Antibody Fv variants against a DUF2018 domain-containing protein

Target, a DUF2018 domain-containing protein (possibly a single domain of it): MITFNFDKEYTTTPYARNEEHDKEKNGKDFEENYLSKWINEKREVLIKVDNLELPFSDSFVDASFCKLIRQDKELFNKYIKIDDKTEDEKDLLNTIKEVLARQ

Starting Fv, with heavy chain (HC) and light chain (LC) each numbered sequentially: VH: EVQLVESGGGLVKPGGSLRLSCAASGFTFSLYWLHWVRQTPEKRLEWVATIWKTGRNKYFPDSVKGRFTISRDNAKNSLYLQMNSLRAEDTAVYYCARGPDGGEPDLLFAMLVWGQGTTVTVSS VL: DIVMTQTPLSLSVTPGQPASISCKSSQRLNNDKVYEGLNWYLQKPGQSPQLLIYYVSNRFSGVPDRFSGSGSGTDFTLKISRVEAEDVGVYYCMQSTPGSYTFGGGTKVEIK

In silico complex, binder last:
Amino acid sequence: MITFNFDKEYTTTPYARNEEHDKEKNGKDFEENYLSKWINEKREVLIKVDNLELPFSDSFVDASFCKLIRQDKELFNKYIKIDDKTEDEKDLLNTIKEVLARQ
Amino acid sequence: EVQLVESGGGLVKPGGSLRLSCAASGFTFSLYWLHWVRQTPEKRLEWVATIWKTGRNKYFPDSVKGRFTISRDNAKNSLYLQMNSLRAEDTAVYYCARGPDGGEPDLLFAMLVWGQGTTVTVSS
Amino acid sequence: DIVMTQTPLSLSVTPGQPASISCKSSQRLNNDKVYEGLNWYLQKPGQSPQLLIYYVSNRFSGVPDRFSGSGSGTDFTLKISRVEAEDVGVYYCMQSTPGSYTFGGGTKVEIK
Repeated sequence: MITFNFDKEYTTTPYARNEEHDKEKNGKDFEENYLSKWINEKREVLIKVDNLELPFSDSFVDASFCKLIRQDKELFNKYIKIDDKTEDEKDLLNTIKEVLARQ
Repeated sequence: EVQLVESGGGLVKPGGSLRLSCAASGFTFSLYWLHWVRQTPEKRLEWVATIWKTGRNKYFPDSVKGRFTISRDNAKNSLYLQMNSLRAEDTAVYYCARGPDGGEPDLLFAMLVWGQGTTVTVSS
Repeated sequence: DIVMTQTPLSLSVTPGQPASISCKSSQRLNNDKVYEGLNWYLQKPGQSPQLLIYYVSNRFSGVPDRFSGSGSGTDFTLKISRVEAEDVGVYYCMQSTPGSYTFGGGTKVEIK
């Protein structure tokens, strides 16, 4: 199982849905180049998050985590685990739950 | 009707403290980022503090960092600004303002709805 | 710190004529990590500020289409195609970066 420190390895400002608002670090990019890549490679990943400058936005989460969970929740959960120790992690998990409930 | 109503302003001596409140109604308070912005006697607008919808993340300019704290009580639909070590340059009308619900990145940093303001005067 | 400079400081306009307000930032607003979070606010006499334009060019709900925003980098403009009496007040631009906000000095618009 690989550990991925989101705030250190990706961004501390996960607010943008796509490249229109952040050309490098956005929900579409994270889905395509990290989450989907890990799932396609059958890599089990533990995502840790701490010390964010901005909490995850609904738009980032919708375009990344929630997109894949809606497509195949069992496949997503087989490979992607989100830790639940920090306040940033708890906020992310709650945001995922809230965004999915709107769908 | 969406409303933000500030209170707690007054006259205070330099070095003193004051607590401002903002009572919200007409919207789901817990979904929104909230700000304090002040307007100086010279009519300049200055951002003072931001707090996120859960209350966990808080931001301040260097001019007030360490002296001011921001908090919210989502159960009471209330926003607070605790101001300590007050200085003459803190004299202003203080507005609370509502940000976005976090779902629209284009609005992420907009101040959408403003209160009527409460006046803080810091003088000897 | 980013400084926002507005010009002109005041503007006197005949009703029905266009008006243009400039806002210039001391740094580019769209660098590696900075969003073009430039907003325009109007403070009418005796009122609190109100949002007109967000993210450079988007009109907020209920704002008439005679208001338009444009710009990029360091140079931003608010245009009013035909000034009406209710447009009188002070206009402020505001830039934002994560956790930081700076207002311009304001532009007073009057009817002559």

Every structure and binding effect described here is a computed prediction, and none has been measured.

1. HC D106G removes an acidic side chain from CDR-H3. The starting design has no reliably modelled position on the target, so what HC D106 touches is unknown. With this replacement, is binding tightened or loosened? Prediction: Loosened, by the look of it. The variant cannot be placed reliably either, so contacts offer no explanation. The aspartate may supply a useful polar group, or glycine may leave the loop too flexible. The starting design remains the best design so far.

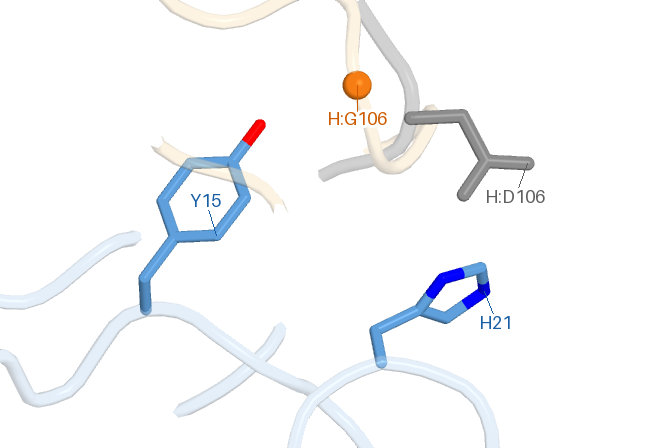
HC D106G is shown with target Y15 and H21, with the old side chain in gray, the new residue in orange and the target's residues in blue. These views use one predicted model apiece and draw its polar contacts as dashes; the text goes by what most predictions agree on, which may be fewer bonds.

2. HC D101N + HC G102R neutralizes an acid in CDR-H3 and puts a long, positive side chain beside it. Neither original residue has known target partners. How would binding shift if the binder took on this pair? Prediction: It would likely weaken. The binding geometry stays uncertain. The change in charge or the loss of glycine's backbone freedom could be responsible, but the two replacements cannot be judged separately. Neither is kept.

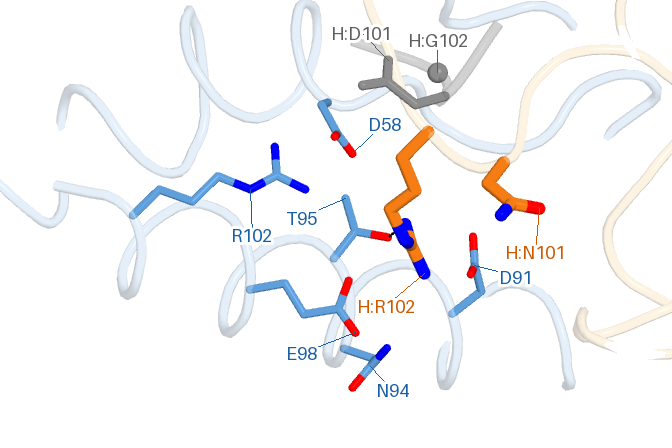
HC D101N + HC G102R is shown with target D58, D91, N94, T95, E98 and R102.

3. HC W52N + LC Y35F trades a large CDR-H2 ring for a small amide and removes a hydroxyl from CDR-L1. The original contacts at both sites are unresolved. Does the pair disrupt the binder's association with the target? Prediction: Yes, association is expected to suffer. No trustworthy interface emerges. Losing tryptophan's broad surface is a plausible cost, though the tyrosine hydroxyl could also matter. The starting design stands.

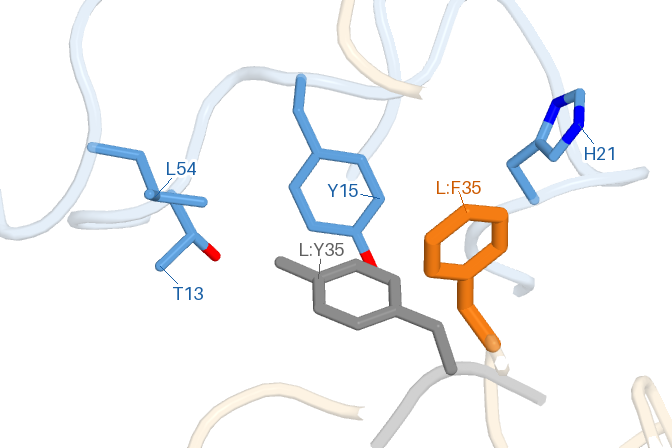
LC Y35F is shown with target T13, Y15, H21 and L54.

4. HC Y59D + LC Y35W turns a CDR-H2 tyrosine into an acid and enlarges the CDR-L1 ring. What either tyrosine touches is unclear. Is binding gained or reduced with these replacements? Prediction: Reduced. The model again leaves the contacts unsettled. Both a smaller and a larger ring at LC 35 now appear in poorer variants, which might reflect a preference for tyrosine, but each comes with an HC replacement that could explain the loss. Both tyrosines stay.

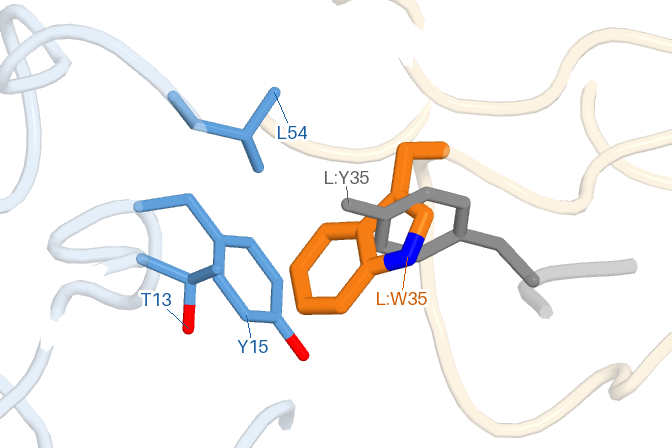
LC Y35W is shown with target T13, Y15 and L54, with the old binder laid onto the new pose.

5. HC Y59D + HC D106N adds an acid to CDR-H2 and neutralizes one in CDR-H3, at sites with no established partners. Ranked against the best design so far, which binds more strongly, the variant or that reference? Prediction: The reference appears stronger. There are no dependable contacts to say why. Asparagine keeps roughly the shape of aspartate, making HC Y59D the more drastic change, but either could be at fault. The pair is dropped.

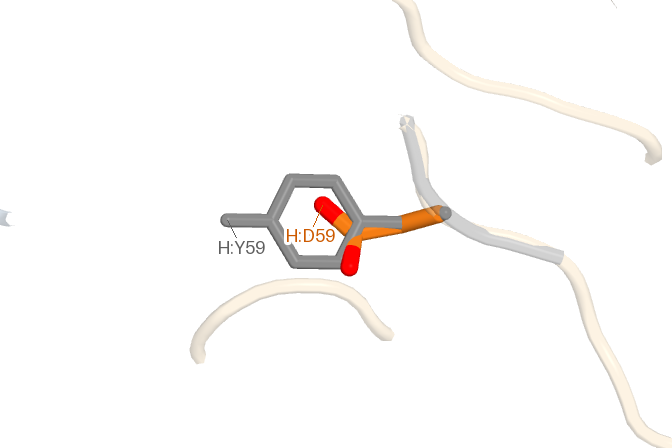
HC Y59D is shown with the old binder laid onto the new pose and no target residue close enough to draw.

6. HC Y59F + LC Y55K strips the hydroxyl from the CDR-H2 tyrosine and swaps a CDR-L2 tyrosine for lysine. Neither ring has a settled place on the target. With this pair, is binding tightened or loosened? Prediction: Loosened, it seems. The variant's placement is just as doubtful. Keeping a ring at HC 59 does not protect this combination, so the cost may lie in the missing hydroxyl, the change at LC 55, or both. Neither replacement goes forward.

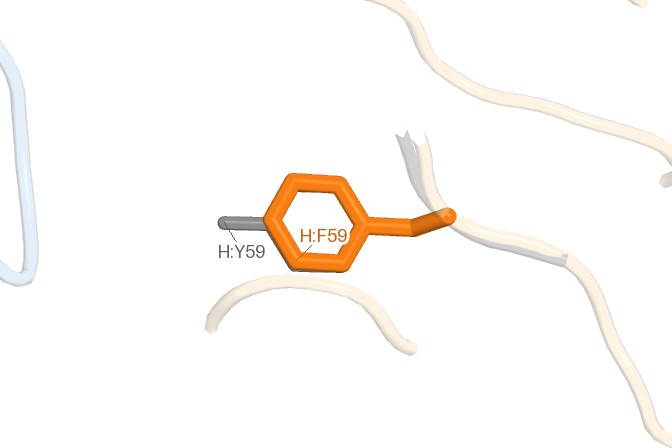
HC Y59F is shown with the old binder overlaid on the new pose and no target residue within drawing range.

7. LC Y55H gives the same CDR-L2 position a smaller, more polar ring. The tyrosine's contacts are undetermined. How would binding shift if the binder took on this replacement? Prediction: It would probably not shift. Histidine's contacts are equally uncertain, but one flat ring capable of hydrogen bonding may stand in for another. With no clear advantage to the change, LC Y55 is retained.

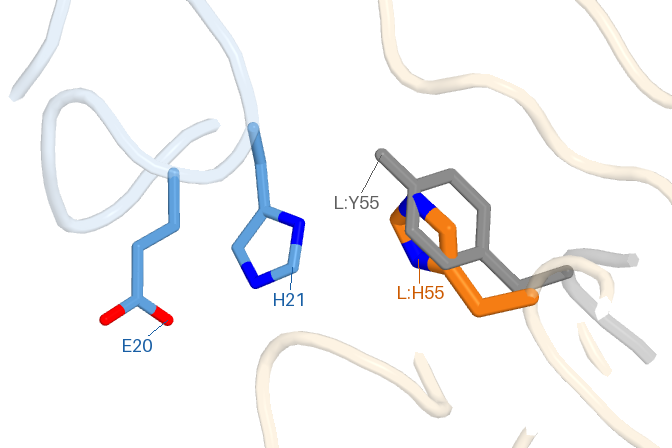
LC Y55H is shown with target E20 and H21.

8. HC K53N replaces a long, positive CDR-H2 side chain with a short, neutral one. No partner can be assigned to the lysine in the starting design. Does this disrupt association with the target? Prediction: Yes, modelled association is disrupted. Although the complex remains poorly defined, this replacement comes alone, so the loss belongs to HC 53. The target has many acidic residues, and lysine's charge and reach may suit them. The lysine stays.

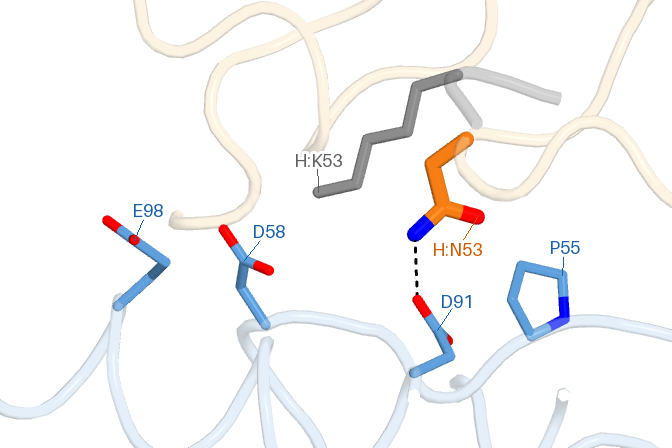
HC K53N is shown with target P55, D58, D91 and E98.

9. HC W52L + HC R56G shrinks the CDR-H2 tryptophan to leucine and removes a nearby arginine side chain. Their original contacts are unknown. Is binding gained or reduced with the pair? Prediction: Reduced. Without a credible geometry, the reason is a guess. Both variants lacking HC W52 fare worse, which fits a role for its ring, but this one also loses a positive charge and may slacken the loop. It is set aside.

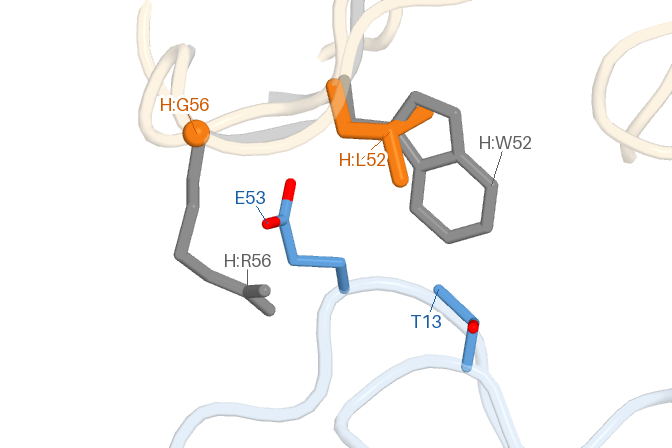
HC W52L + HC R56G is shown with target T13 and E53, with the old binder laid onto the new pose.

10. HC Y59D + HC G102Y takes a ring out of CDR-H2 and adds one to CDR-H3, again at sites with undefined contacts. Which binds the target more strongly, this variant or the best design so far? Prediction: The best design so far looks stronger. The variant yields no reliable contacts to interpret. Every replacement of HC Y59 accompanies a predicted loss, suggesting that tyrosine is useful there, although none tests it alone. The starting design is carried on unchanged.

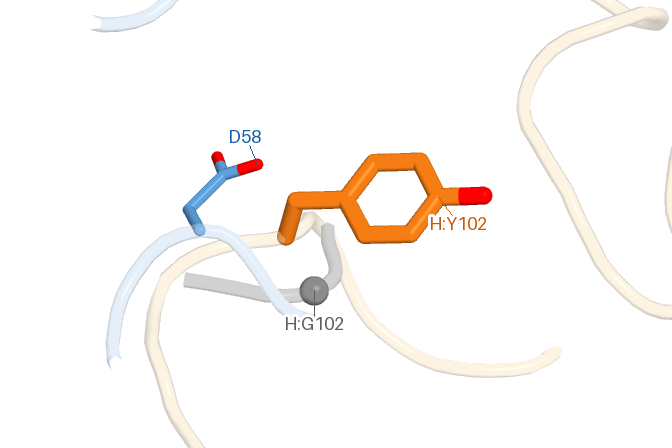
HC G102Y is shown with target D58.

11. HC G103W puts a large aromatic side chain on a CDR-H3 glycine whose position against the target is uncertain. With this replacement, is binding tightened or loosened? Prediction: Tightened, by the look of it. The complex is now defined well enough to read, and HC W103 rests against target D62, V99 and R102, all in helices. Its broad indole ring probably covers the valine and the nonpolar parts of the charged side chains, which glycine cannot do. HC G103W is carried forward in the new best design so far.

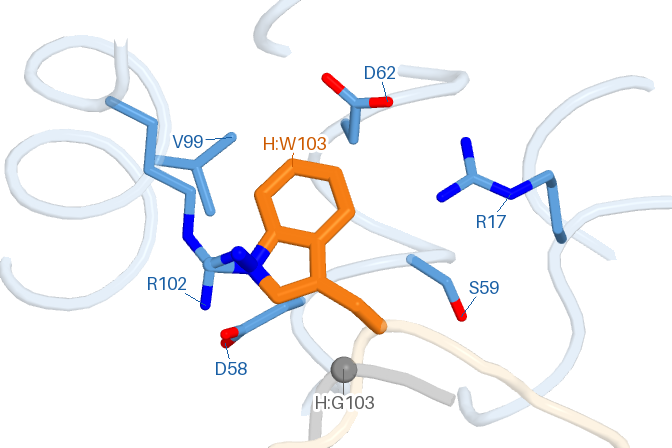
HC G103W is shown with target R17, D58, S59, D62, V99 and R102.

12. HC L34M + HC N57Y changes CDR-H1 and CDR-H2 together. HC L34 makes no consistent contact with the target, while HC N57 lies against target P55. How would binding shift if the binder took on both replacements? Prediction: It would probably strengthen, and by a large margin. HC Y57 lies along the target loop of L52, E53, L54 and P55 and hydrogen bonds to target D88. HC M34, like the leucine, has no lasting target contact. Elsewhere, LC V34 gains a backbone hydrogen bond to target Y15, and HC Y59 loses its packing against target L54. The new tyrosine is the likelier contributor, with a ring to cover the loop and a hydroxyl suited to the acid, but an indirect effect of methionine cannot be excluded. Both replacements are kept.

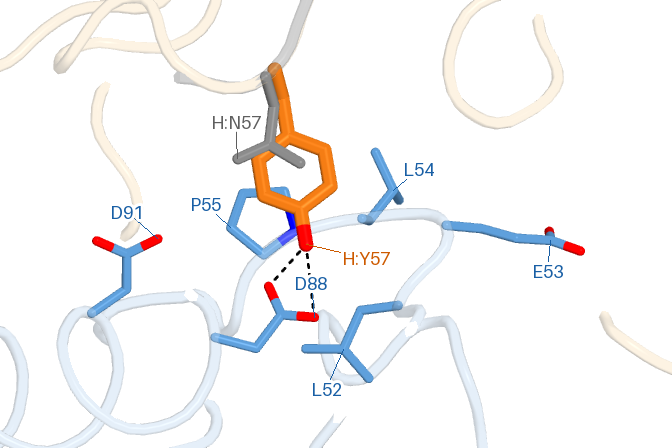
HC N57Y is shown with target L52, E53, L54, P55, D88 and D91.

13. HC G102P stiffens CDR-H3 at a glycine whose backbone hydrogen bonds to the backbone of target D58 and S59. Does it disrupt the binder's association with the target? Prediction: No, association looks about the same. Proline gives up those bonds and instead presses against target D58. HC P105 gains contact with target R17, and LC Y35 gains a backbone hydrogen bond to target Y15. Meanwhile, packing is lost between HC R56 and target D88, and between HC W103 and target D58. The gains and losses may roughly cancel, and HC G102 stays.

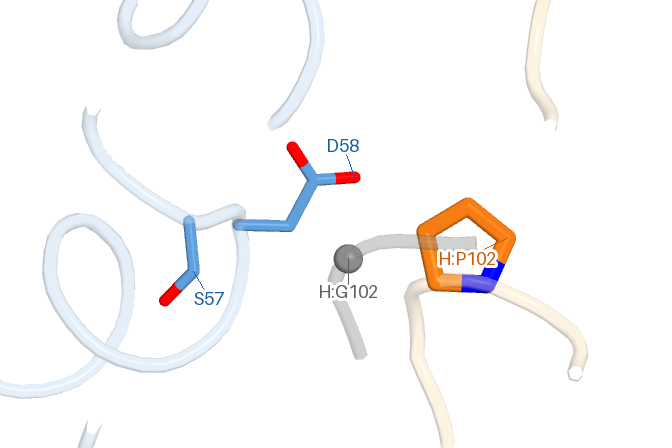
HC G102P is shown with target S57 and D58.

14. HC L31E puts an acid in place of a CDR-H1 leucine that has no persistent target contact. Is binding gained or reduced with this replacement? Prediction: Gained. HC E31 forms a salt bridge with target R102, the arginine that HC W103 also touches. HC W103 adds a backbone hydrogen bond to target S59, while the one from LC V34 to target Y15 disappears. The benefit probably comes from turning an unused hydrophobic side chain into a charge partner for the arginine. HC L31E joins the best design so far.

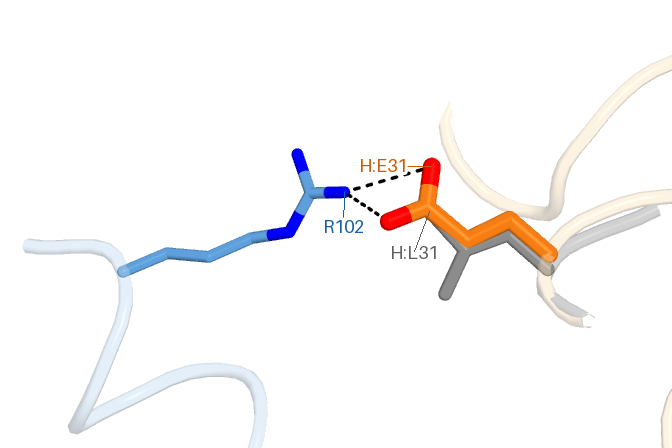
HC L31E is shown with target R102.

15. HC W103Y exchanges the CDR-H3 indole for a smaller ring bearing a hydroxyl. The tryptophan touches target D58, D62, V99 and R102 and makes a backbone hydrogen bond to target S59. Ranked against the best design so far, which binds more strongly, the variant or that reference? Prediction: The reference is expected to bind more strongly. HC Y103 still meets target D58, D62 and R102 and adds a hydrogen bond to D62, and HC Y59 regains contact with target L54. However, the contact with target V99 and the bond to target S59 are gone. Since tryptophan outranks both glycine and tyrosine here, a surface broad enough to reach the valine seems to matter more than the added polar bond. HC W103 is retained.

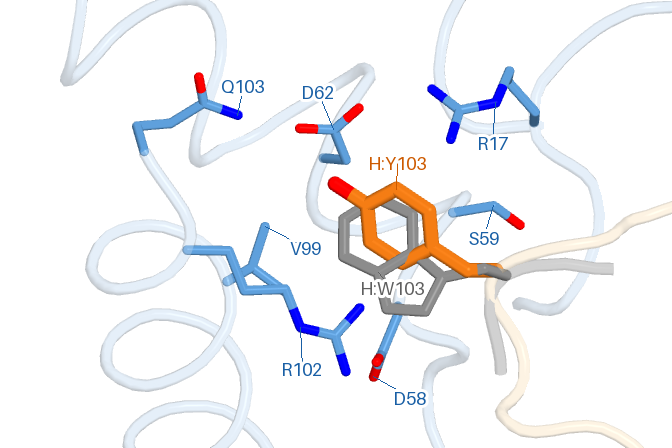
HC W103Y is shown with target R17, D58, S59, D62, V99, R102 and Q103.

The best design overall is variant 14, which carries HC L31E + HC L34M + HC N57Y + HC G103W and is predicted to bind far better than the start, with a confidently modelled interface.

Final sequence: VH: EVQLVESGGGLVKPGGSLRLSCAASGFTFSEYWMHWVRQTPEKRLEWVATIWKTGRYKYFPDSVKGRFTISRDNAKNSLYLQMNSLRAEDTAVYYCARGPDGWEPDLLFAMLVWGQGTTVTVSS VL: DIVMTQTPLSLSVTPGQPASISCKSSQRLNNDKVYEGLNWYLQKPGQSPQLLIYYVSNRFSGVPDRFSGSGSGTDFTLKISRVEAEDVGVYYCMQSTPGSYTFGGGTKVEIK

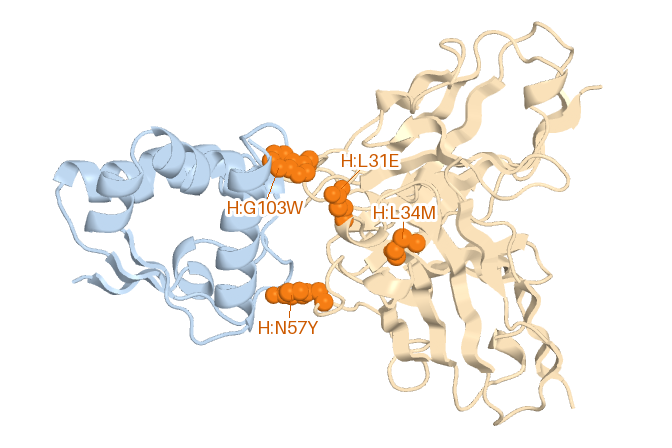
The whole final complex is shown with the target in pale blue, the binder in pale orange and the side chains that differ from the start as orange spheres.

Against this target, the predictions favor large aromatic side chains flanked by complementary charges. The clearest preferences are tryptophan at HC 103, covering target D58, D62, V99 and R102, and glutamate at HC 31, pairing with that arginine. Tyrosine at HC 57 links the target's L52 to P55 loop with target D88, though its large predicted gain is shared with HC L34M. The target's acidic helical surface suits positive residues in CDR-H2: in the final model, HC K53 forms salt bridges with target D58 and E98, and HC R56 with target D88 and D91.

Around these positions, the modelled interface uses rings to cover exposed target loops. HC W33 and HC W52 meet target P55, while HC F109 and LC P98 meet target L54. HC L108 and LC Y35 lie against target Y15, and HC P105, HC D106 and LC Y55 gather around target H21. HC Y59 and HC G102 hydrogen bond to the target's backbone, and LC D32 pairs with target K23, although it also sits near the like charge of target E24.

The predictions argue against glycine or tyrosine at HC 103, asparagine at HC 53 and glycine at HC 106. They also discourage replacing HC W52, HC R56, HC Y59 or LC Y35, less firmly because those changes are seen only in pairs. Histidine at LC 55 and proline at HC 102 appear tolerated, but neither is predicted to improve binding.